Scientist: The target is a bacterial serine acetyltransferase, with this sequence: MLTIYRIAHLLARARIPLLPRLLYMFNRIVFSIVLPPTSIVGRDVLFGYSGLGIVVHARCKIGDRVNIGPHVTLGGRAGLSGVPEIGDDVLIGSGAKILGPVRIGNGARIGANAVVLQDVPAGATAVGIPARVRGGQAGRVPSTDGLDSSTQVDNEVSDLN

The starting minibinder is: DIRRRLRRLARELMEEAESLPPDIAEELQELLEEILEDVDEISEDEVETMIALFEMMIEAIRQ

The two are predicted to dock like this:
Amino acid sequence: MLTIYRIAHLLARARIPLLPRLLYMFNRIVFSIVLPPTSIVGRDVLFGYSGLGIVVHARCKIGDRVNIGPHVTLGGRAGLSGVPEIGDDVLIGSGAKILGPVRIGNGARIGANAVVLQDVPAGATAVGIPARVRGGQAGRVPSTDGLDSSTQVDNEVSDLN
Amino acid sequence: DIRRRLRRLARELMEEAESLPPDIAEELQELLEEILEDVDEISEDEVETMIALFEMMIEAIRQ
Repeated sequence: MLTIYRIAHLLARARIPLLPRLLYMFNRIVFSIVLPPTSIVGRDVLFGYSGLGIVVHARCKIGDRVNIGPHVTLGGRAGLSGVPEIGDDVLIGSGAKILGPVRIGNGARIGANAVVLQDVPAGATAVGIPARVRGGQAGRVPSTDGLDSSTQVDNEVSDLN
Repeated sequence: DIRRRLRRLARELMEEAESLPPDIAEELQELLEEILEDVDEISEDEVETMIALFEMMIEAIRQ
């Protein structure tokens, strides 16, 4: 799945007109993921369960080392221009909806089934419907910077699966 | 020849697409029509790649 997207992305940048769209449709039919060739996906990103039910908007940008659970939506919001921008080292729980022109700071954690309609500061946690933001500015990589957070990080990683 | 094979597989994939959800089917069929319009302008390497993808997608839909 991800390799096919990477090829489609490169071909789209080379202005090949039809093959990137076909590779996109292949991923959509075979893996049930919407991952447009024009989206930007950083290095070492994990799409849970080969991307099952994940929808990414064509203009979205995803940073490095992001972990995205199944059934996550990174989409627009009616009446607003702009789409989500995801930083590095972000954890996004299964079923989360991140909508509109919002920025998710480095190291942020998004709870399962959260509906995120506002910016989430670096290192903060966003949970609920609509999501409420807790914490922030704790660091970019919680597992490397937060030794006392191992239990909390483990629980959130389990929620992403 | 290779372009004739691409045309045949594109039509077969259009038929198989009717078993997909309507929005997915319509999107795929529209793309296949665009490919069929430009078949003679697509490089042979791209045609070979498209043939392989069409065959895999037909098989996946039939399962």

All structures and binding effects here are computed by a model, not measured. What does I35W do in the binder?

Colleague: It underperforms the starting design in silico. I35, in the binder's second helix, packs against L18 in a target loop. With tryptophan there, the model cannot place the binder confidently. The large ring may be a poor fit for this small hydrophobic contact.

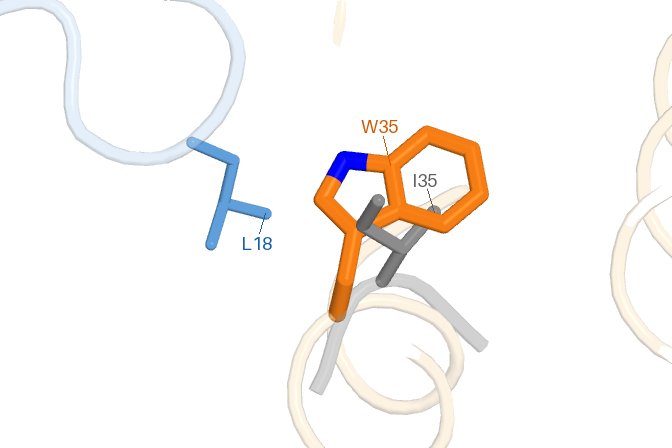
I35W near target L18, with the variant laid onto the earlier design's pose and the old side chain in gray, the new one in orange and target residues in blue. In every panel, a dashed line is a polar contact in that particular model; the text goes by what most predictions agree on, which may be fewer bonds.

Scientist: What about F54I+M57V+I61Y?

Colleague: The predicted effect is negative. In the binder's third helix, F54 rests on target L22, M57 lies against target L22 and F26, and I61 grazes target I29. The variant shrinks the first two side chains and enlarges the third. Its binding pose is uncertain, and no single substitution can be blamed.

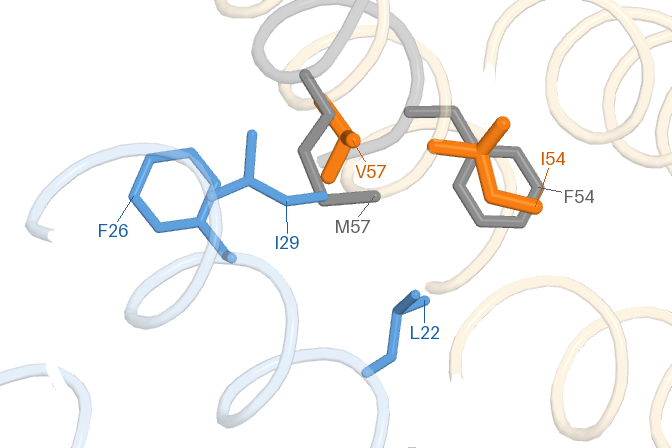
F54I and M57V with target L22, F26 and I29.

Scientist: How does E27Q fare?

Colleague: It is predicted to be neutral and is not kept. E27, in the binder's second helix, packs against target M25 and forms a salt bridge with target R28. Glutamine has a similar shape but no charge, so it keeps the packing and loses the bridge. That suggests this charge pair contributes little.

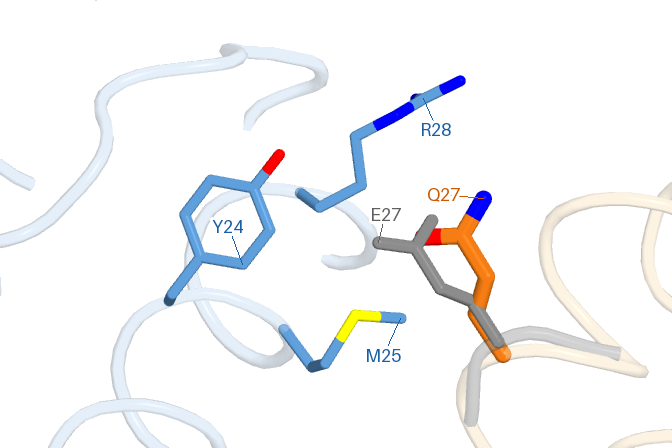
E27Q with target Y24, M25 and R28.

Scientist: And T49V, in the third helix?

Colleague: Predicted affinity rises, making this the best design so far. Both threonine and valine pack against target L19. Valine replaces a hydroxyl with a methyl while keeping nearly the same shape, so the likely benefit is a fully nonpolar surface facing the leucine. Subsequent variants carry V49.

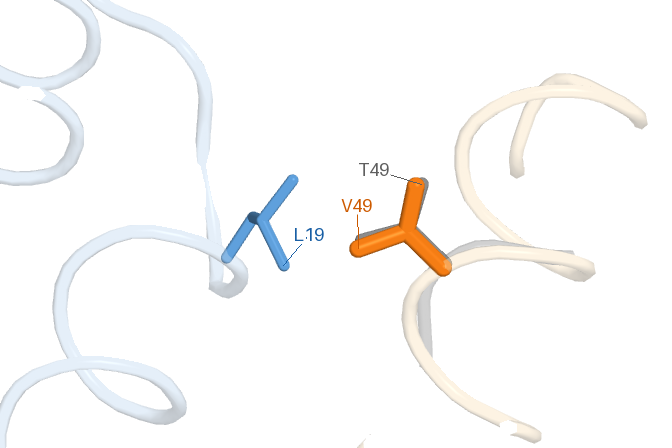
T49V beside target L19.

Scientist: What happens with M56F?

Colleague: It is predicted to diminish binding. M56, in the binder's third helix, lies against target F26, and phenylalanine leaves the model unsure how the proteins meet. Aromatic rings often pair well, but a flexible methionine may adapt to this spot more easily than a rigid ring.

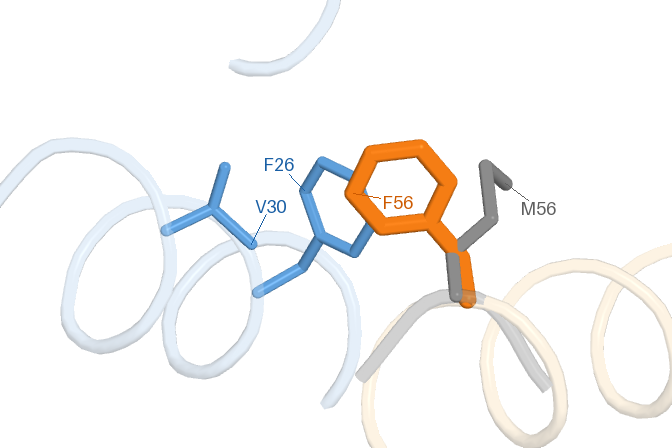
M56F with target F26 and V30.

Scientist: How about L28V+E34K+M57Y?

Colleague: That variant underperforms the best design so far by a wide margin in silico. Binder L28 packs against target M25, E34 contacts target L18 and pairs with target R21, and M57 meets target L22 and F26. No reliable pose emerges after the change. A shorter side chain at 28, a positive charge facing arginine and a bulky ring at 57 could each contribute.

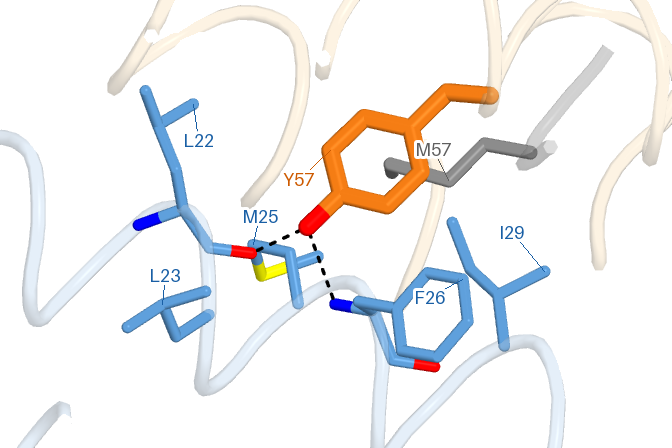
M57Y with target L22, M25, F26 and I29.

Scientist: What does M56Y give?

Colleague: Predicted affinity falls. The tyrosine preserves methionine's contact with target F26 and also reaches target V30, so the contacts alone do not explain the loss. Both aromatic replacements at binder position 56 do worse, which points to a preference for the slimmer, more flexible chain.

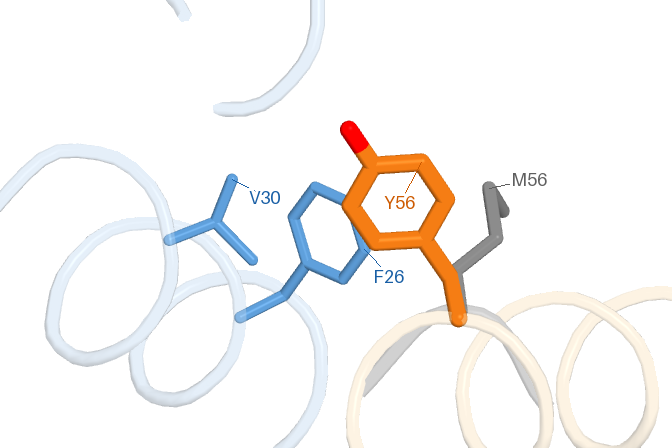
M56Y with target F26 and V30.

Scientist: And M57V on its own?

Colleague: It is predicted to be strongly deleterious. Binder M57 spans L22 and F26, which sit a turn apart on the target helix, and with valine the model finds no dependable arrangement. Valine is short and branches near the backbone, so it probably cannot cover the same surface. It is also less favorable in a helix.

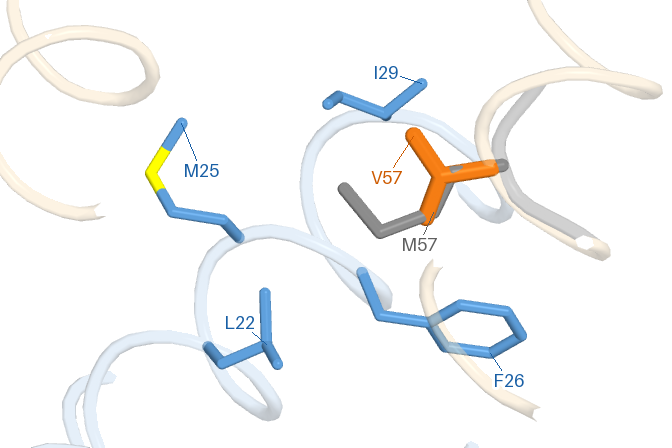
M57V with target L22, M25, F26 and I29.

Scientist: What is the result for L53Y+F54M+M57R?

Colleague: The predicted effect is sharply negative, and the pose becomes uncertain. All three original binder residues touch target L22, with L53 also meeting target L23 and F26, and M57 meeting F26. Bringing a hydroxyl and a positive charge to this hydrophobic patch is plausibly costly, though their effects cannot be separated from that of F54M.

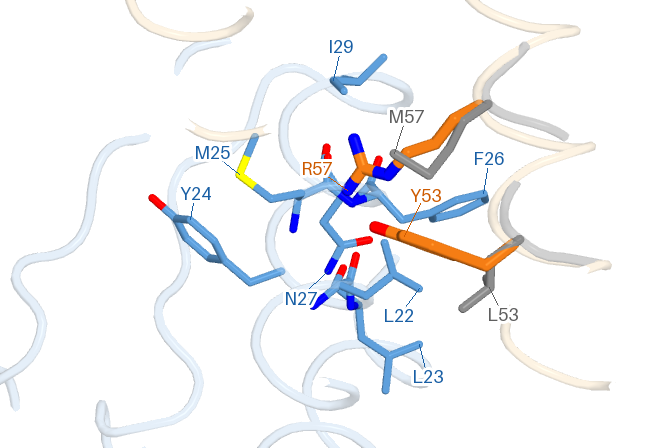
L53Y and M57R near target L22, L23 and F26, with the variant laid onto the earlier design's pose.

Scientist: What does I35L do?

Colleague: Predicted affinity falls steeply. The isoleucine sits against target L18, whereas the leucine variant cannot be placed with confidence. The two residues are the same size and differ in where they branch, so the contact does not readily explain so large a loss. Taken with I35W, it suggests that this binder position needs a particular shape as well as hydrophobicity.

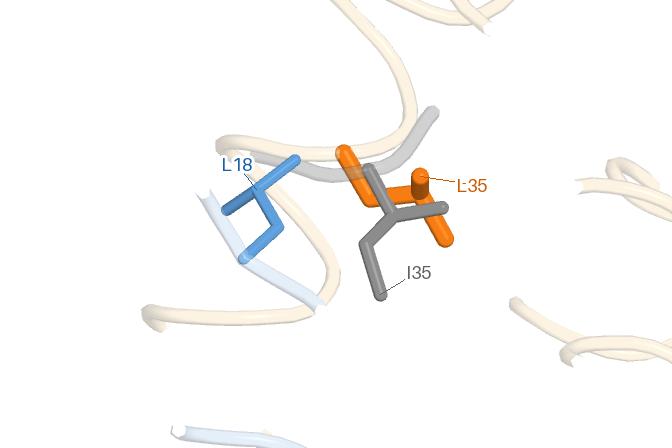
I35L beside target L18.

Scientist: How does L9T+Q29T+M56F compare?

Colleague: It is predicted to diminish binding greatly, and its pose is unresolved. Binder L9 and Q29, in the first and second helices, have no consistent contact with the target, while M56 packs against target F26. M56F alone has a smaller predicted cost. The threonines may add to it indirectly, by weakening the binder's helices or their packing against one another.

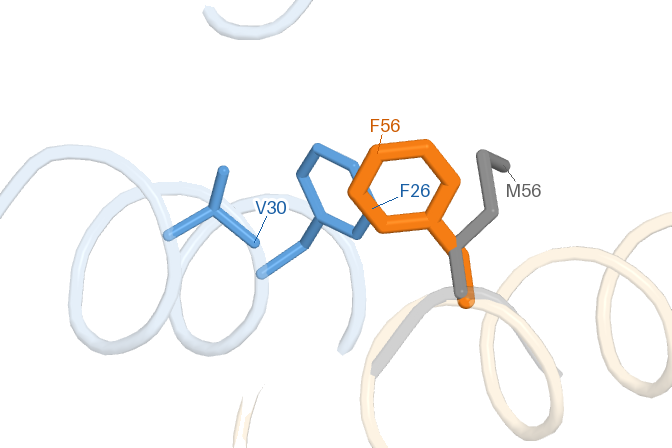
M56F with target F26 and V30.

Scientist: And E34V+E46D+M57Q?

Colleague: In silico, it underperforms badly. Binder E34 touches target L18 and forms a salt bridge with target R21, E46 skims target I16, P17 and L19, and M57 covers target L22 and F26. The variant has no trustworthy pose. Valine cannot form the bridge, and glutamine puts a polar amide at a hydrophobic site. Either could matter, as could the shorter aspartate.

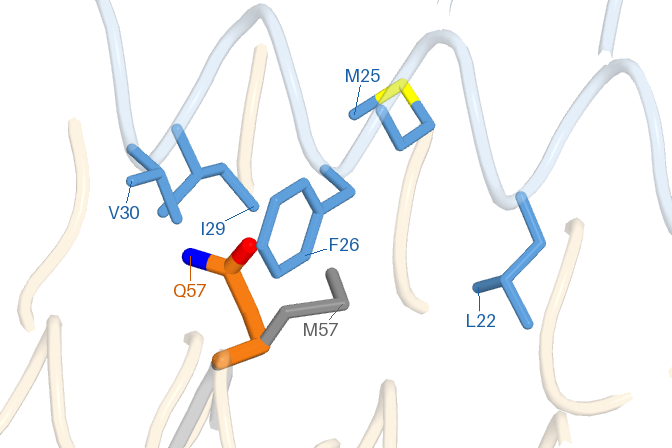
M57Q near target L22, M25 and F26, with the variant laid onto the earlier design's pose.

Scientist: What about I24T, in the second helix?

Colleague: It is predicted to boost binding substantially and becomes the best design so far. Binder I24 packs against target I29, whereas threonine makes a hydrogen bond to target R28. Threonine keeps the branching near the backbone but offers a hydroxyl, which likely suits the neighborhood of an arginine better than pure hydrocarbon does. T24 is carried forward alongside V49.

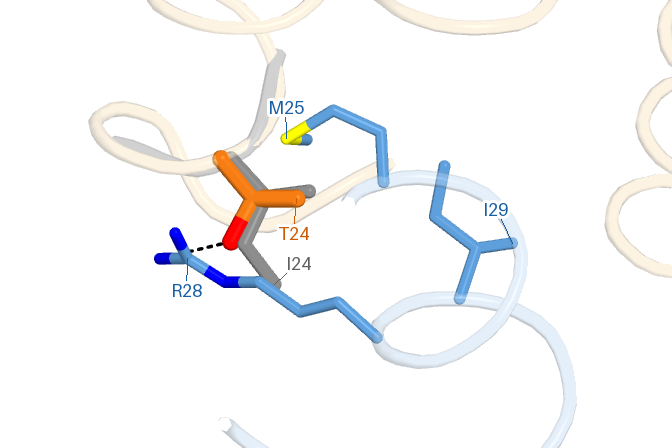
I24T with target M25, R28 and I29.

Scientist: What is the effect of S19A?

Colleague: Predicted affinity is essentially unchanged, so serine stays. Position 19 is in the binder's first helix, and neither serine nor alanine makes a lasting contact with the target. Removing a hydroxyl away from the interface appears to matter little.

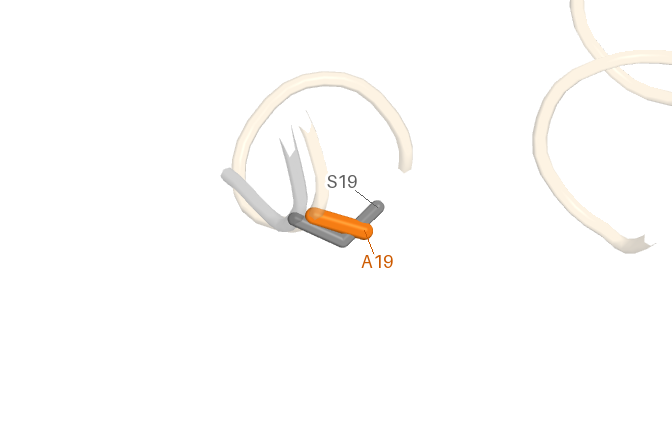
S19A, with no target residue close enough to be drawn.

Scientist: How does I35K+E46P+L53P fare?

Colleague: The combination is predicted to be highly deleterious. Binder I35 rests on target L18, E46 brushes target I16, P17 and L19, and L53 sits among target L22, L23 and F26. The model cannot settle on a pose for the variant. Proline lacks the backbone NH used in helical hydrogen bonds, so the prolines may distort the third helix, while lysine brings charge to a nonpolar contact.

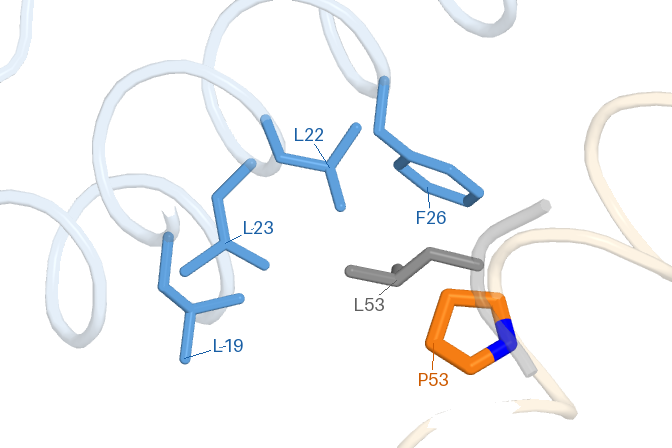
L53P near target L19, L22, L23 and F26, with the variant laid onto the earlier design's pose.

Scientist: And L28I+E34Q+I61V?

Colleague: The predicted effect is negative. Binder I28 retains leucine's contact with target M25 and adds one with target I29. Q34 still packs against target L18, but a hydrogen bond replaces the salt bridge to target R21. V61 only grazes target I29, where isoleucine packs against it in the best design so far. The lost charge pair or the looser packing may outweigh the added contact, but this variant cannot tell them apart.

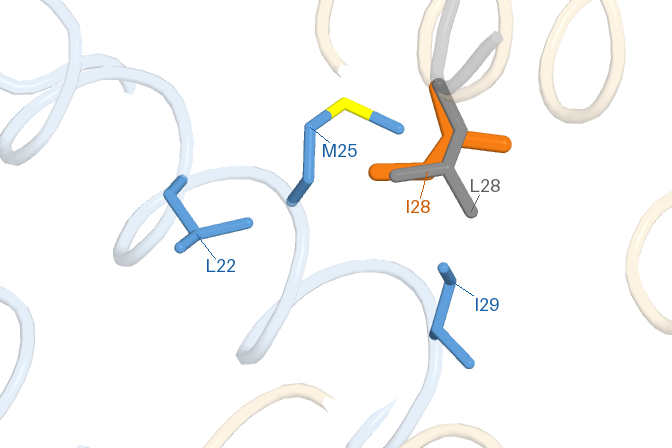
L28I with target L22, M25 and I29.

Scientist: What happens with D23F?

Colleague: It underperforms markedly in silico. D23, in the binder's second helix, now has only a glancing contact with target R28, and phenylalanine leaves the pose in doubt. That light contact hardly explains the size of the loss. Aspartate may offer a useful negative charge near the arginine or stabilize the start of its own helix, and a bulky nonpolar ring would do neither.

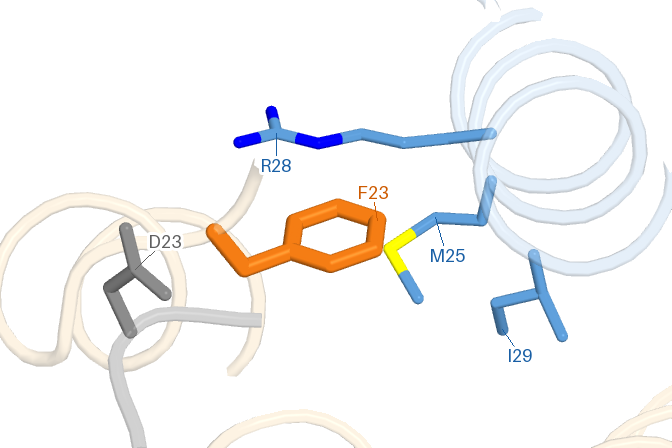
D23F with target M25, R28 and I29.

Scientist: How about D38E?

Colleague: Its predicted effect is neutral, and it is not adopted. D38, in the binder's second helix, only just reaches target L18, while the longer glutamate packs against it. The extra methylene adds contact, but a charged side chain probably gains little from lying beside a leucine.

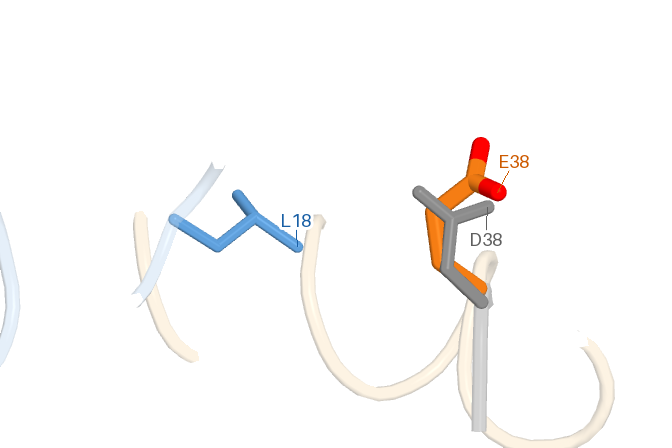
D38E beside target L18.

Scientist: What does E46Q+L53F+F54I do?

Colleague: It outperforms the best design so far in silico, and all three substitutions are kept. Binder Q46, like the glutamate, only skims target I16, P17 and L19. F53 keeps leucine's contacts with target L23 and F26, gives up L22 and reaches I4. I54 packs against target L22, as phenylalanine did. Nearby, binder V49 and M50 gain packing against target L19 and L18, respectively.

A larger side chain at 53 beside a smaller one at 54 may fit this surface better, but no substitution can be credited alone. F54I also appears in an earlier variant that underperforms, so its presence does not decide the outcome.

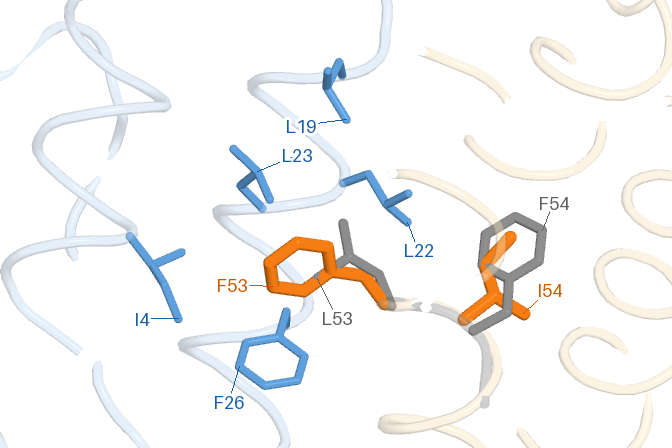
L53F and F54I with target I4, L19, L22, L23 and F26.

Scientist: Which design is best overall?

Colleague: The one carrying I24T+E46Q+T49V+L53F+F54I. It far outperforms the starting design in silico, and its interface is predicted with confidence. Its sequence is: DIRRRLRRLARELMEEAESLPPDTAEELQELLEEILEDVDEISEDQVEVMIAFIEMMIEAIRQ

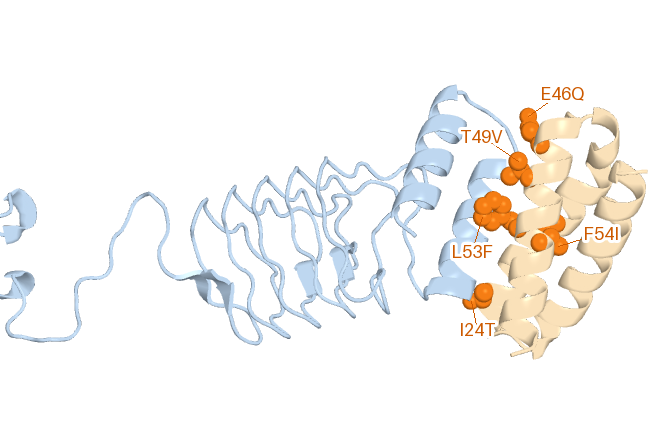
The whole final complex, with the target in pale blue, the binder in pale orange and the side chains that differ from the start as orange spheres.

Scientist: So what does this target want from a binder?

Colleague: The predictions favor close hydrophobic packing along the target's stretch from L18 to I29, with polar partners for its arginines. From the binder's third helix, V49 meets target L19, M50 covers target L18, L19 and L22, F53 reaches target I4, L23 and F26, and I54 rests on target L22. Flexible methionines are preferred at binder position 56, against target F26, and at 57, across target L22 and F26.

Elsewhere in the binder, L20 meets target I29, L28 meets target M25, L31 spans target L18, R21 and L22, and I35 supplies the favored shape at target L18. Target R28 is best served by a small hydrogen-bonding side chain at binder position 24. Its salt bridge with binder E27 seems dispensable, since glutamine packs against target M25 with no predicted cost. Binder E34 pairs with target R21 and is worth retaining, although it is never changed alone.

The predictions argue against aromatic rings at binder positions 23, 35 and 56, leucine at 35 and valine at 57. Evidence from combined substitutions also cautions against charged or polar groups at 57, prolines in the third helix and threonines at 9 and 29. They favor a side chain whose shape and polarity match the site over one that simply touches more of the target.